# A nanobody against an Enterobacterales HTH domain

An exposed methionine, flanked by glutamates along a helix, marks this site on an HTH domain-containing protein from Enterobacterales. All structures and binding effects described here were inferred by computation, and none was observed experimentally.

Target: MASRRKSELEQMVIEVLKRSKEPLSLLKITEKIIEVAPSLLRGATPSNSLYSIIYKREKRREADGDAAVFLRLNKGRLVYYTLADKKK

Starting nanobody: QVQLQESGGGLVEAGGSLRLSCLGSGLYSRIYRVGWFRQAPGKEREFVASINTLVSFTNYADSVKGRFTISRDNAKNTVYLQMSSLKPEDTAVYYCAGELGVGNYVWGQGTQVTVSS

The predicted pose of the binder on its target:
Amino acid sequence: MASRRKSELEQMVIEVLKRSKEPLSLLKITEKIIEVAPSLLRGATPSNSLYSIIYKREKRREADGDAAVFLRLNKGRLVYYTLADKKK
Amino acid sequence: QVQLQESGGGLVEAGGSLRLSCLGSGLYSRIYRVGWFRQAPGKEREFVASINTLVSFTNYADSVKGRFTISRDNAKNTVYLQMSSLKPEDTAVYYCAGELGVGNYVWGQGTQVTVSS
Repeated sequence: MASRRKSELEQMVIEVLKRSKEPLSLLKITEKIIEVAPSLLRGATPSNSLYSIIYKREKRREADGDAAVFLRLNKGRLVYYTLADKKK
Repeated sequence: QVQLQESGGGLVEAGGSLRLSCLGSGLYSRIYRVGWFRQAPGKEREFVASINTLVSFTNYADSVKGRFTISRDNAKNTVYLQMSSLKPEDTAVYYCAGELGVGNYVWGQGTQVTVSS
């Protein structure tokens, strides 16, 4: 049950990033998901929950030899996300 | 304001098929998940299937897996439930419901499905 919700949540992150014209911080992604689908991100630390899901699913893909879905961009202390196959 | 309306119910023989429709009107774009529920006489309402309106994600009750298919047509603001291999125990009033937020739901009026043996 928890893994089904986590899969739905990851698909929502992908959709948010697909629709964005620019890479987004984790906080901004969290805000956008809460705006449209708040029941997917319940709890006291929704952005930490989102980070954990993204991290765990990318680690699973890496272990399975699958391509990454997300690209993490560091600019100084700031971290942004975009889709790995989004080139422009 | 969002309204949902079911249609497509009726009487069908066991082994038959029906397709239910859930038509949304008003601010339907505020609904991110639509579910089908059913309630037989003397029983509690139970989950049947759900679909996310933004991404390709569906969920089914174990009792209907392999027999029912949920789908959507966002251009028509409509969610469908294709029911196949119907059994008398599928007899119920079927409701669609839209999720707007935590604890915030809109419900249709229901459509009767009766499966005769």

Residues are numbered sequentially along each chain, without an antibody numbering scheme. In the starting model, the nanobody's CDR2 lay along the target's helix from Arg4 to Glu15, while CDR1 and CDR3 met the region from Val36 to Arg42. All mutations were in the nanobody.

## CDR2 and its neighbouring loops

The first candidate combined S56Q and F57L. Ser56 had only grazed the target's Gln11, whereas Phe57 had rested against Arg4, Ser7 and Glu8. The variant seemed, by prediction, to bind far less strongly than the starting design. No reliable binding pose emerged, but leucine may have covered too little of the helix.

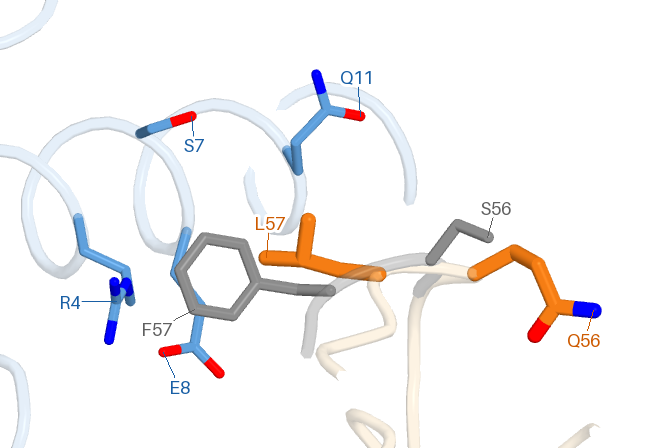
F57L and S56Q beside the target's Arg4, Ser7, Glu8 and Gln11, with old side chains gray, new ones orange and target residues blue. Dashes in these pictures mark polar contacts in a single prediction; only those that persist from model to model count as bonds in the text.

Next, Y32M was paired with F57V. Tyr32 had packed against the target's Val36, Ala37 and Leu40 and hydrogen-bonded to Ser39, while Phe57 lay on the helix. Of the two designs, the original was by far the better predicted binder. The variant could not be placed with confidence, perhaps because two aromatic surfaces had gone at once.

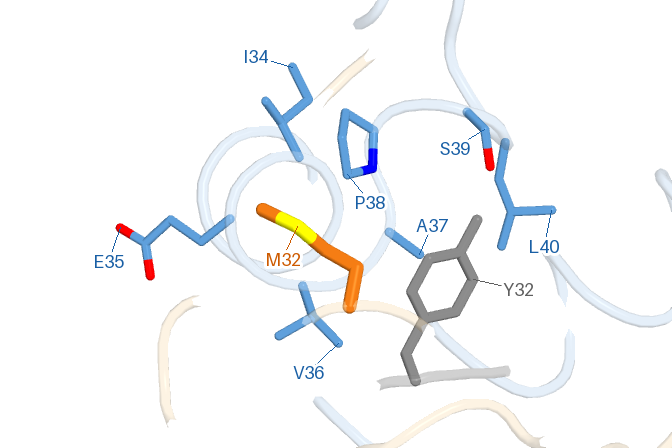
Y32M beside the target's Val36, Ala37, Ser39 and Leu40.

F57W and L100I changed the ring over the target's Arg4, Ser7 and Glu8, and a leucine that brushed Pro38. Modelled binding was much weaker than at the start, with no dependable pose. Tryptophan may have been too large, although L100I could also have disturbed CDR3.

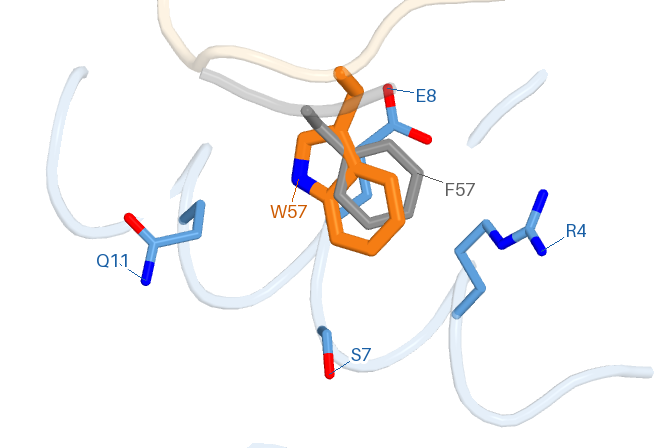
F57W beside the target's Arg4, Ser7, Glu8 and Gln11.

N52W and G101S replaced an asparagine hydrogen-bonded to the target's Glu8 and a glycine that skimmed Pro38. The pair was predicted to impair binding severely. The pose was uncertain, though crowding by a bulky ring at a small polar position seemed plausible.

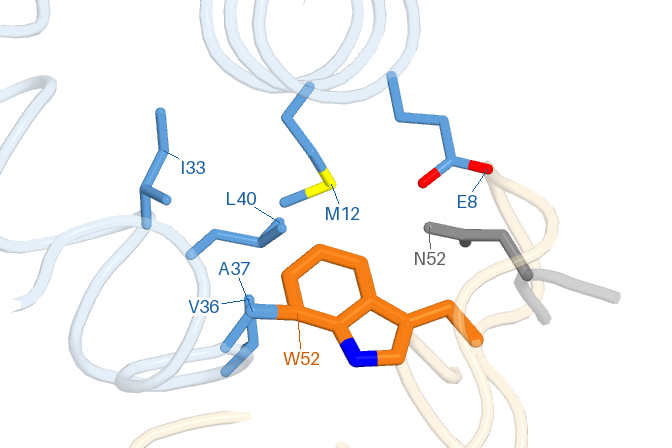
N52W near the target's Glu8, Met12 and Leu40.

## The target's Val36 to Leu40 turn

G101S, again changing the glycine near the target's Pro38, was then combined with Y32W, at the tyrosine touching Val36, Ala37, Ser39 and Leu40. This variant appeared to bind more strongly in the model and became the best design so far. Trp32 kept the three hydrophobic contacts without the Ser39 hydrogen bond, and Ser101 still only skimmed Pro38. A broader ring may have covered the nonpolar patch better, but neither mutation was tested alone.

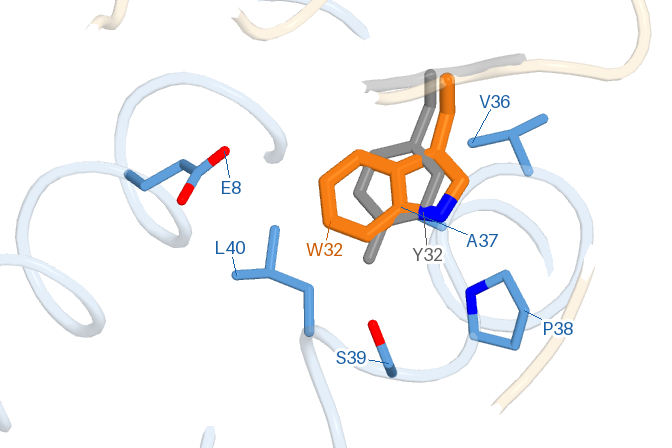
Y32W beside the target's Val36, Ala37, Ser39 and Leu40.

## The helix around Met12

V55I and V102S altered one valine lying against the target's Gln11, Met12 and Glu15, and another that by then had only marginal contact with Pro38. Between this variant and the best design so far, the prediction favored the variant, and both mutations were carried forward. Ile55 kept the same partners, and Ser102 made no lasting contact. Isoleucine's extra carbon may have filled the space more snugly, though the contacts did not settle which change helped.

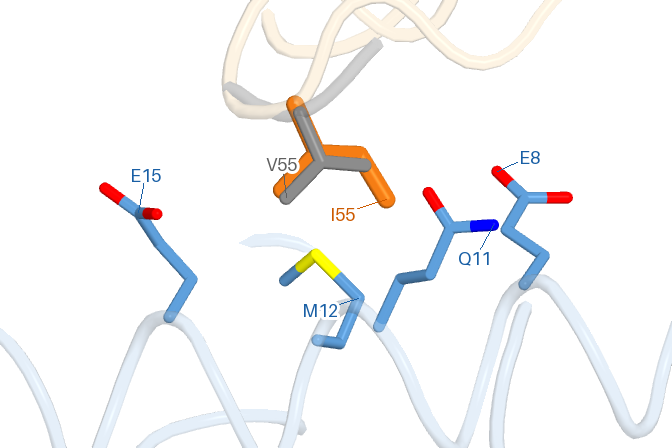
V55I beside the target's Gln11, Met12 and Glu15.

L54W came alone, at a leucine touching the target's Met12 and Val36. Computed binding was stronger than in the best design so far, and the mutation was kept. Trp54 retained both partners and reached Glu15 and Arg19, while the nanobody's Ser101 gained a hydrogen bond to the backbone of the target's Val36. The large ring probably bridged the two target helices more fully, using the nonpolar stems of charged side chains as extra packing surface.

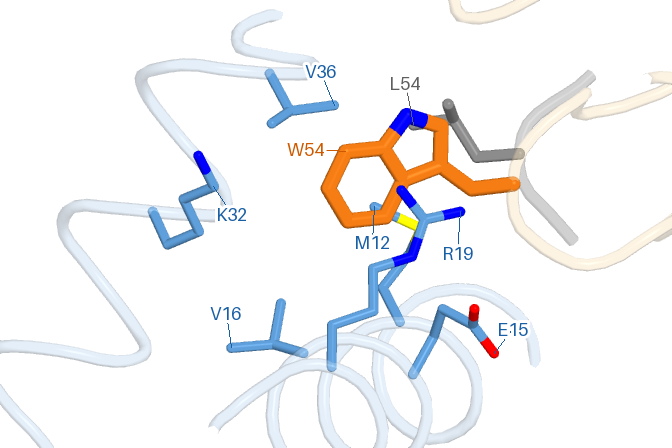
L54W among the target's Met12, Glu15, Arg19 and Val36.

W54Y and I55L changed that tryptophan and the adjacent isoleucine, which now touched the target's Glu8 as well as Gln11, Met12 and Glu15. Together they were expected to impair binding greatly and were dropped. No convincing pose was found. Both residues remained largely nonpolar, suggesting that shape mattered around the methionine.

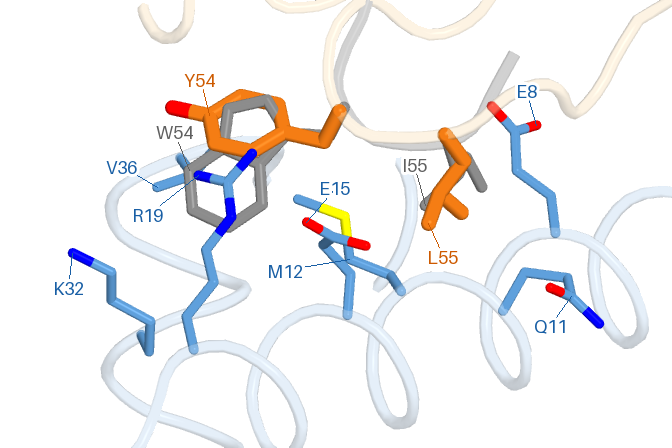
W54Y and I55L around the target's Gln11, Met12, Glu15, Arg19 and Val36.

## The helix from Arg4 to Glu15

N52A and T58D replaced the asparagine bonded to the target's Glu8 and a threonine whose backbone bonded to Arg4. Predicted binding fell far below that of the best design so far. Ala52 hardly reached Glu8, while Asp58 kept the backbone bond and the nanobody's Arg33 formed a salt bridge with Glu8. That bridge apparently could not offset the lost hydrogen bond or any cost of the new aspartate.

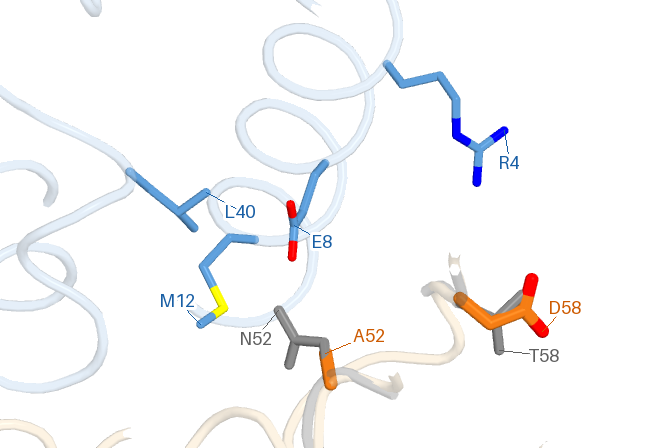
N52A and T58D near the target's Arg4 and Glu8.

N52Y and E99H changed the hydrogen-bond partners of the target's Glu8 and Ser39, respectively. The best design so far remained much the better predicted binder. Tyr52 both bonded to and packed against Glu8, but His99 had no stable contact. The nanobody's Trp32 traded the target's Leu40 for Ser39, Trp54 traded Glu15 for Lys32, and Ile55 also lost Glu15. The larger residue at 52 may have displaced the interface, or the missing Ser39 bond may have let it slip.

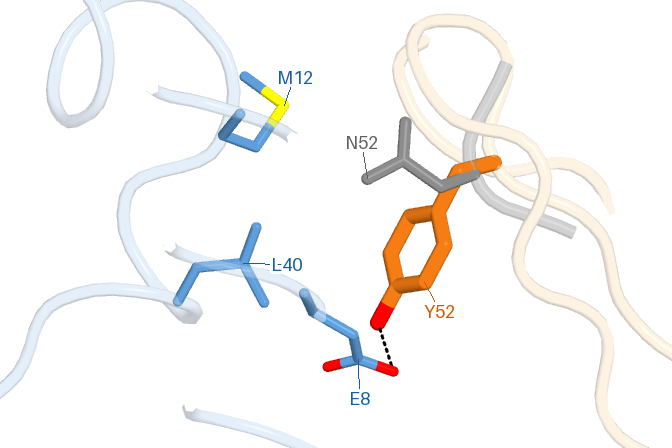
N52Y near the target's Glu8, Met12 and Leu40.

F57S and N59Q came next. Phe57 now covered the target's Arg4, Ser7, Glu8 and Gln11, and Asn59 hydrogen-bonded to Arg4. Modelled binding was weaker than in the best design so far. Ser57 touched only Glu8, Gln59 scarcely met Arg4, and the backbone bond from the nanobody's Thr58 disappeared. Its Lys65 also came close to the like-charged Arg4, so this end of the interface had probably loosened.

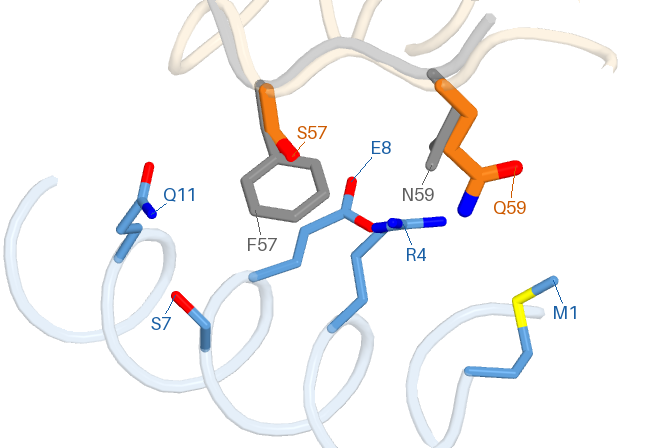
F57S and N59Q near the target's Arg4, Ser7, Glu8 and Gln11.

I55Y alone replaced the isoleucine set against the target's Glu8, Gln11, Met12 and Glu15. It was predicted to damage binding badly and was discarded. No trustworthy pose resulted, perhaps because a long, rigid ring could not fit where compact valine and isoleucine had.

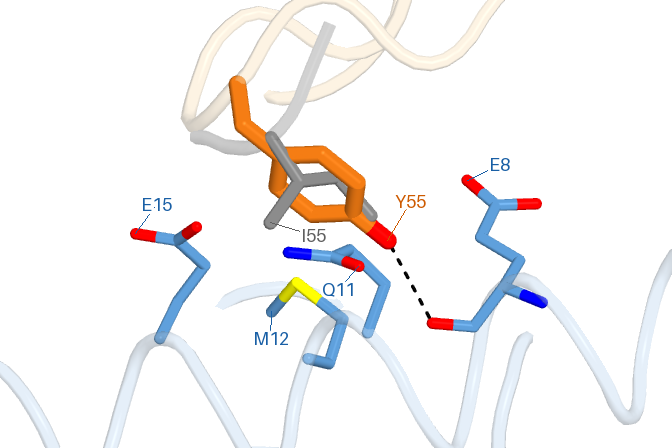
I55Y beside the target's Glu8, Gln11, Met12 and Glu15.

I55V and F57M changed that isoleucine and the phenylalanine spanning the target's Arg4 to Gln11. In the model, the variant seemed to bind less strongly than the best design so far. Val55 lost Glu8, Met57 kept only Glu8 and Gln11, and the nanobody's Asn59 no longer bonded to Arg4. Reduced coverage of the helix was the likely cause.

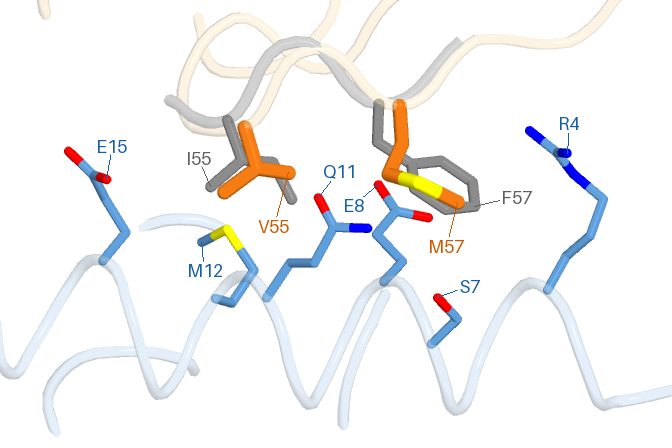
I55V and F57M along the target's Arg4, Ser7, Glu8, Gln11, Met12 and Glu15.

## The surface around Val36

W54L and S101G restored two starting residues. Trp54 had touched the target's Met12, Glu15, Arg19 and Val36, and Ser101 had packed against Val36 and bonded to its backbone. Of the two designs, the best so far was the stronger predicted binder. Leu54 reached only Met12 and Val36, and Gly101 merely brushed Glu35, Val36 and Pro38, consistent with losing both packing and a polar anchor.

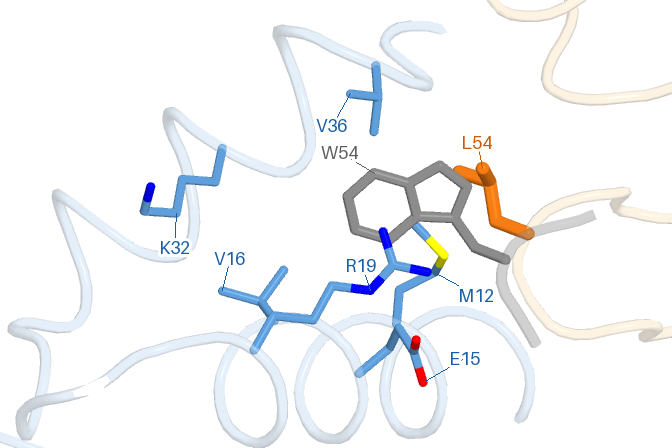
W54L among the target's Met12, Glu15, Arg19 and Val36.

W32L and W54R replaced both interface tryptophans, one on the target's Val36, Ala37 and Leu40, the other spanning Met12, Glu15, Arg19 and Val36. Computed binding was far weaker than in the best design so far, and no pose was credible. Leucine offered less surface, and arginine probably brought an unwelcome charge near the target's Met12 and Arg19.

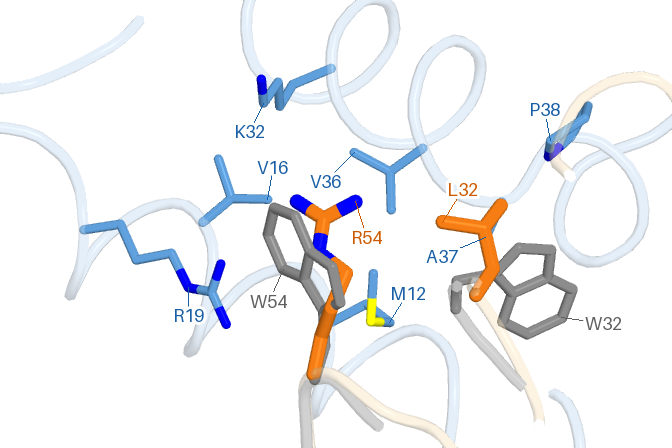
W32L and W54R, laid onto the earlier design's pose, near the target's Met12, Arg19, Val36 and Ala37.

W32F and S101G changed the ring on the target's Val36, Ala37 and Leu40, and the serine bonded to the Val36 backbone. The pair was predicted to impair binding and was not kept. Phe32 retained all three partners and the nanobody's Arg33 formed a salt bridge with the target's Glu8, but Gly101 made only glancing contacts. The missing backbone bond, the smaller ring or both could have accounted for the decline.

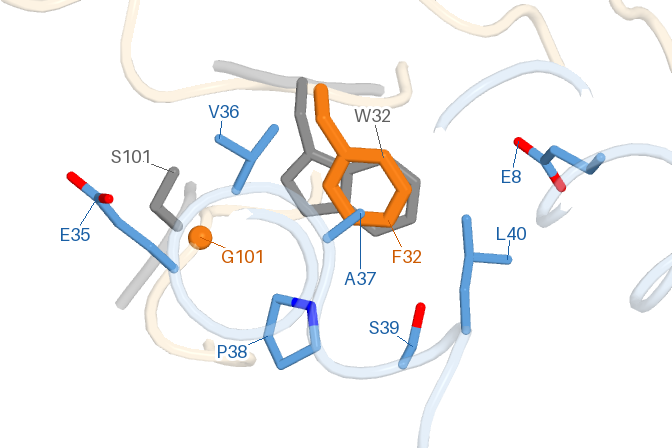
W32F and S101G beside the target's Val36, Ala37, Pro38 and Leu40.

## The whole interface

The best design overall carried Y32W, L54W, V55I, G101S and V102S. It had a confidently modelled interface and was predicted to bind far better than the starting nanobody.

Final nanobody: QVQLQESGGGLVEAGGSLRLSCLGSGLYSRIWRVGWFRQAPGKEREFVASINTWISFTNYADSVKGRFTISRDNAKNTVYLQMSSLKPEDTAVYYCAGELSSGNYVWGQGTQVTVSS

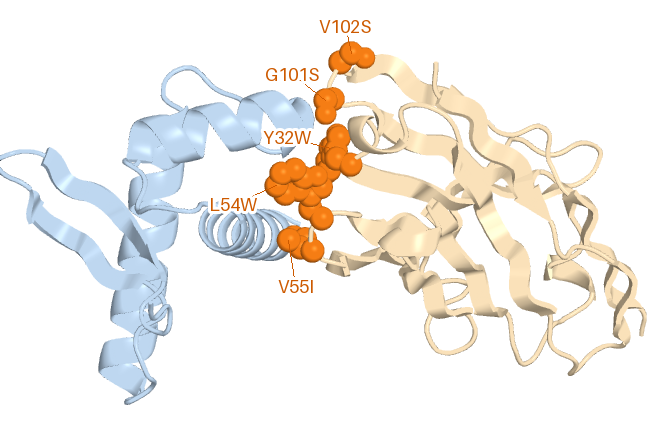
The final complex, with the target pale blue, the nanobody pale orange and side chains that differ from the start as orange spheres.

The predictions favored broad nonpolar coverage of the target's Met12 and Val36. On the nanobody, that meant tryptophan at 54 between the helices, compact isoleucine at 55, and tryptophan at 32 over the target's Val36, Ala37 and Leu40. Phenylalanine suited position 57, where every replacement lost ground, although always alongside another mutation.

The favored polar contacts joined the nanobody's Asn52 to the target's Glu8, its Thr58 backbone and Asn59 to Arg4, Glu99 to Ser39, and Ser101 to the Val36 backbone. The predictions argued against tyrosine at 55 and, less directly, against much larger or smaller residues at 52, smaller residues at 32 or 54, and positive charge at 54. Only L54W and I55Y were tested singly, so the other preferences remained more tentative.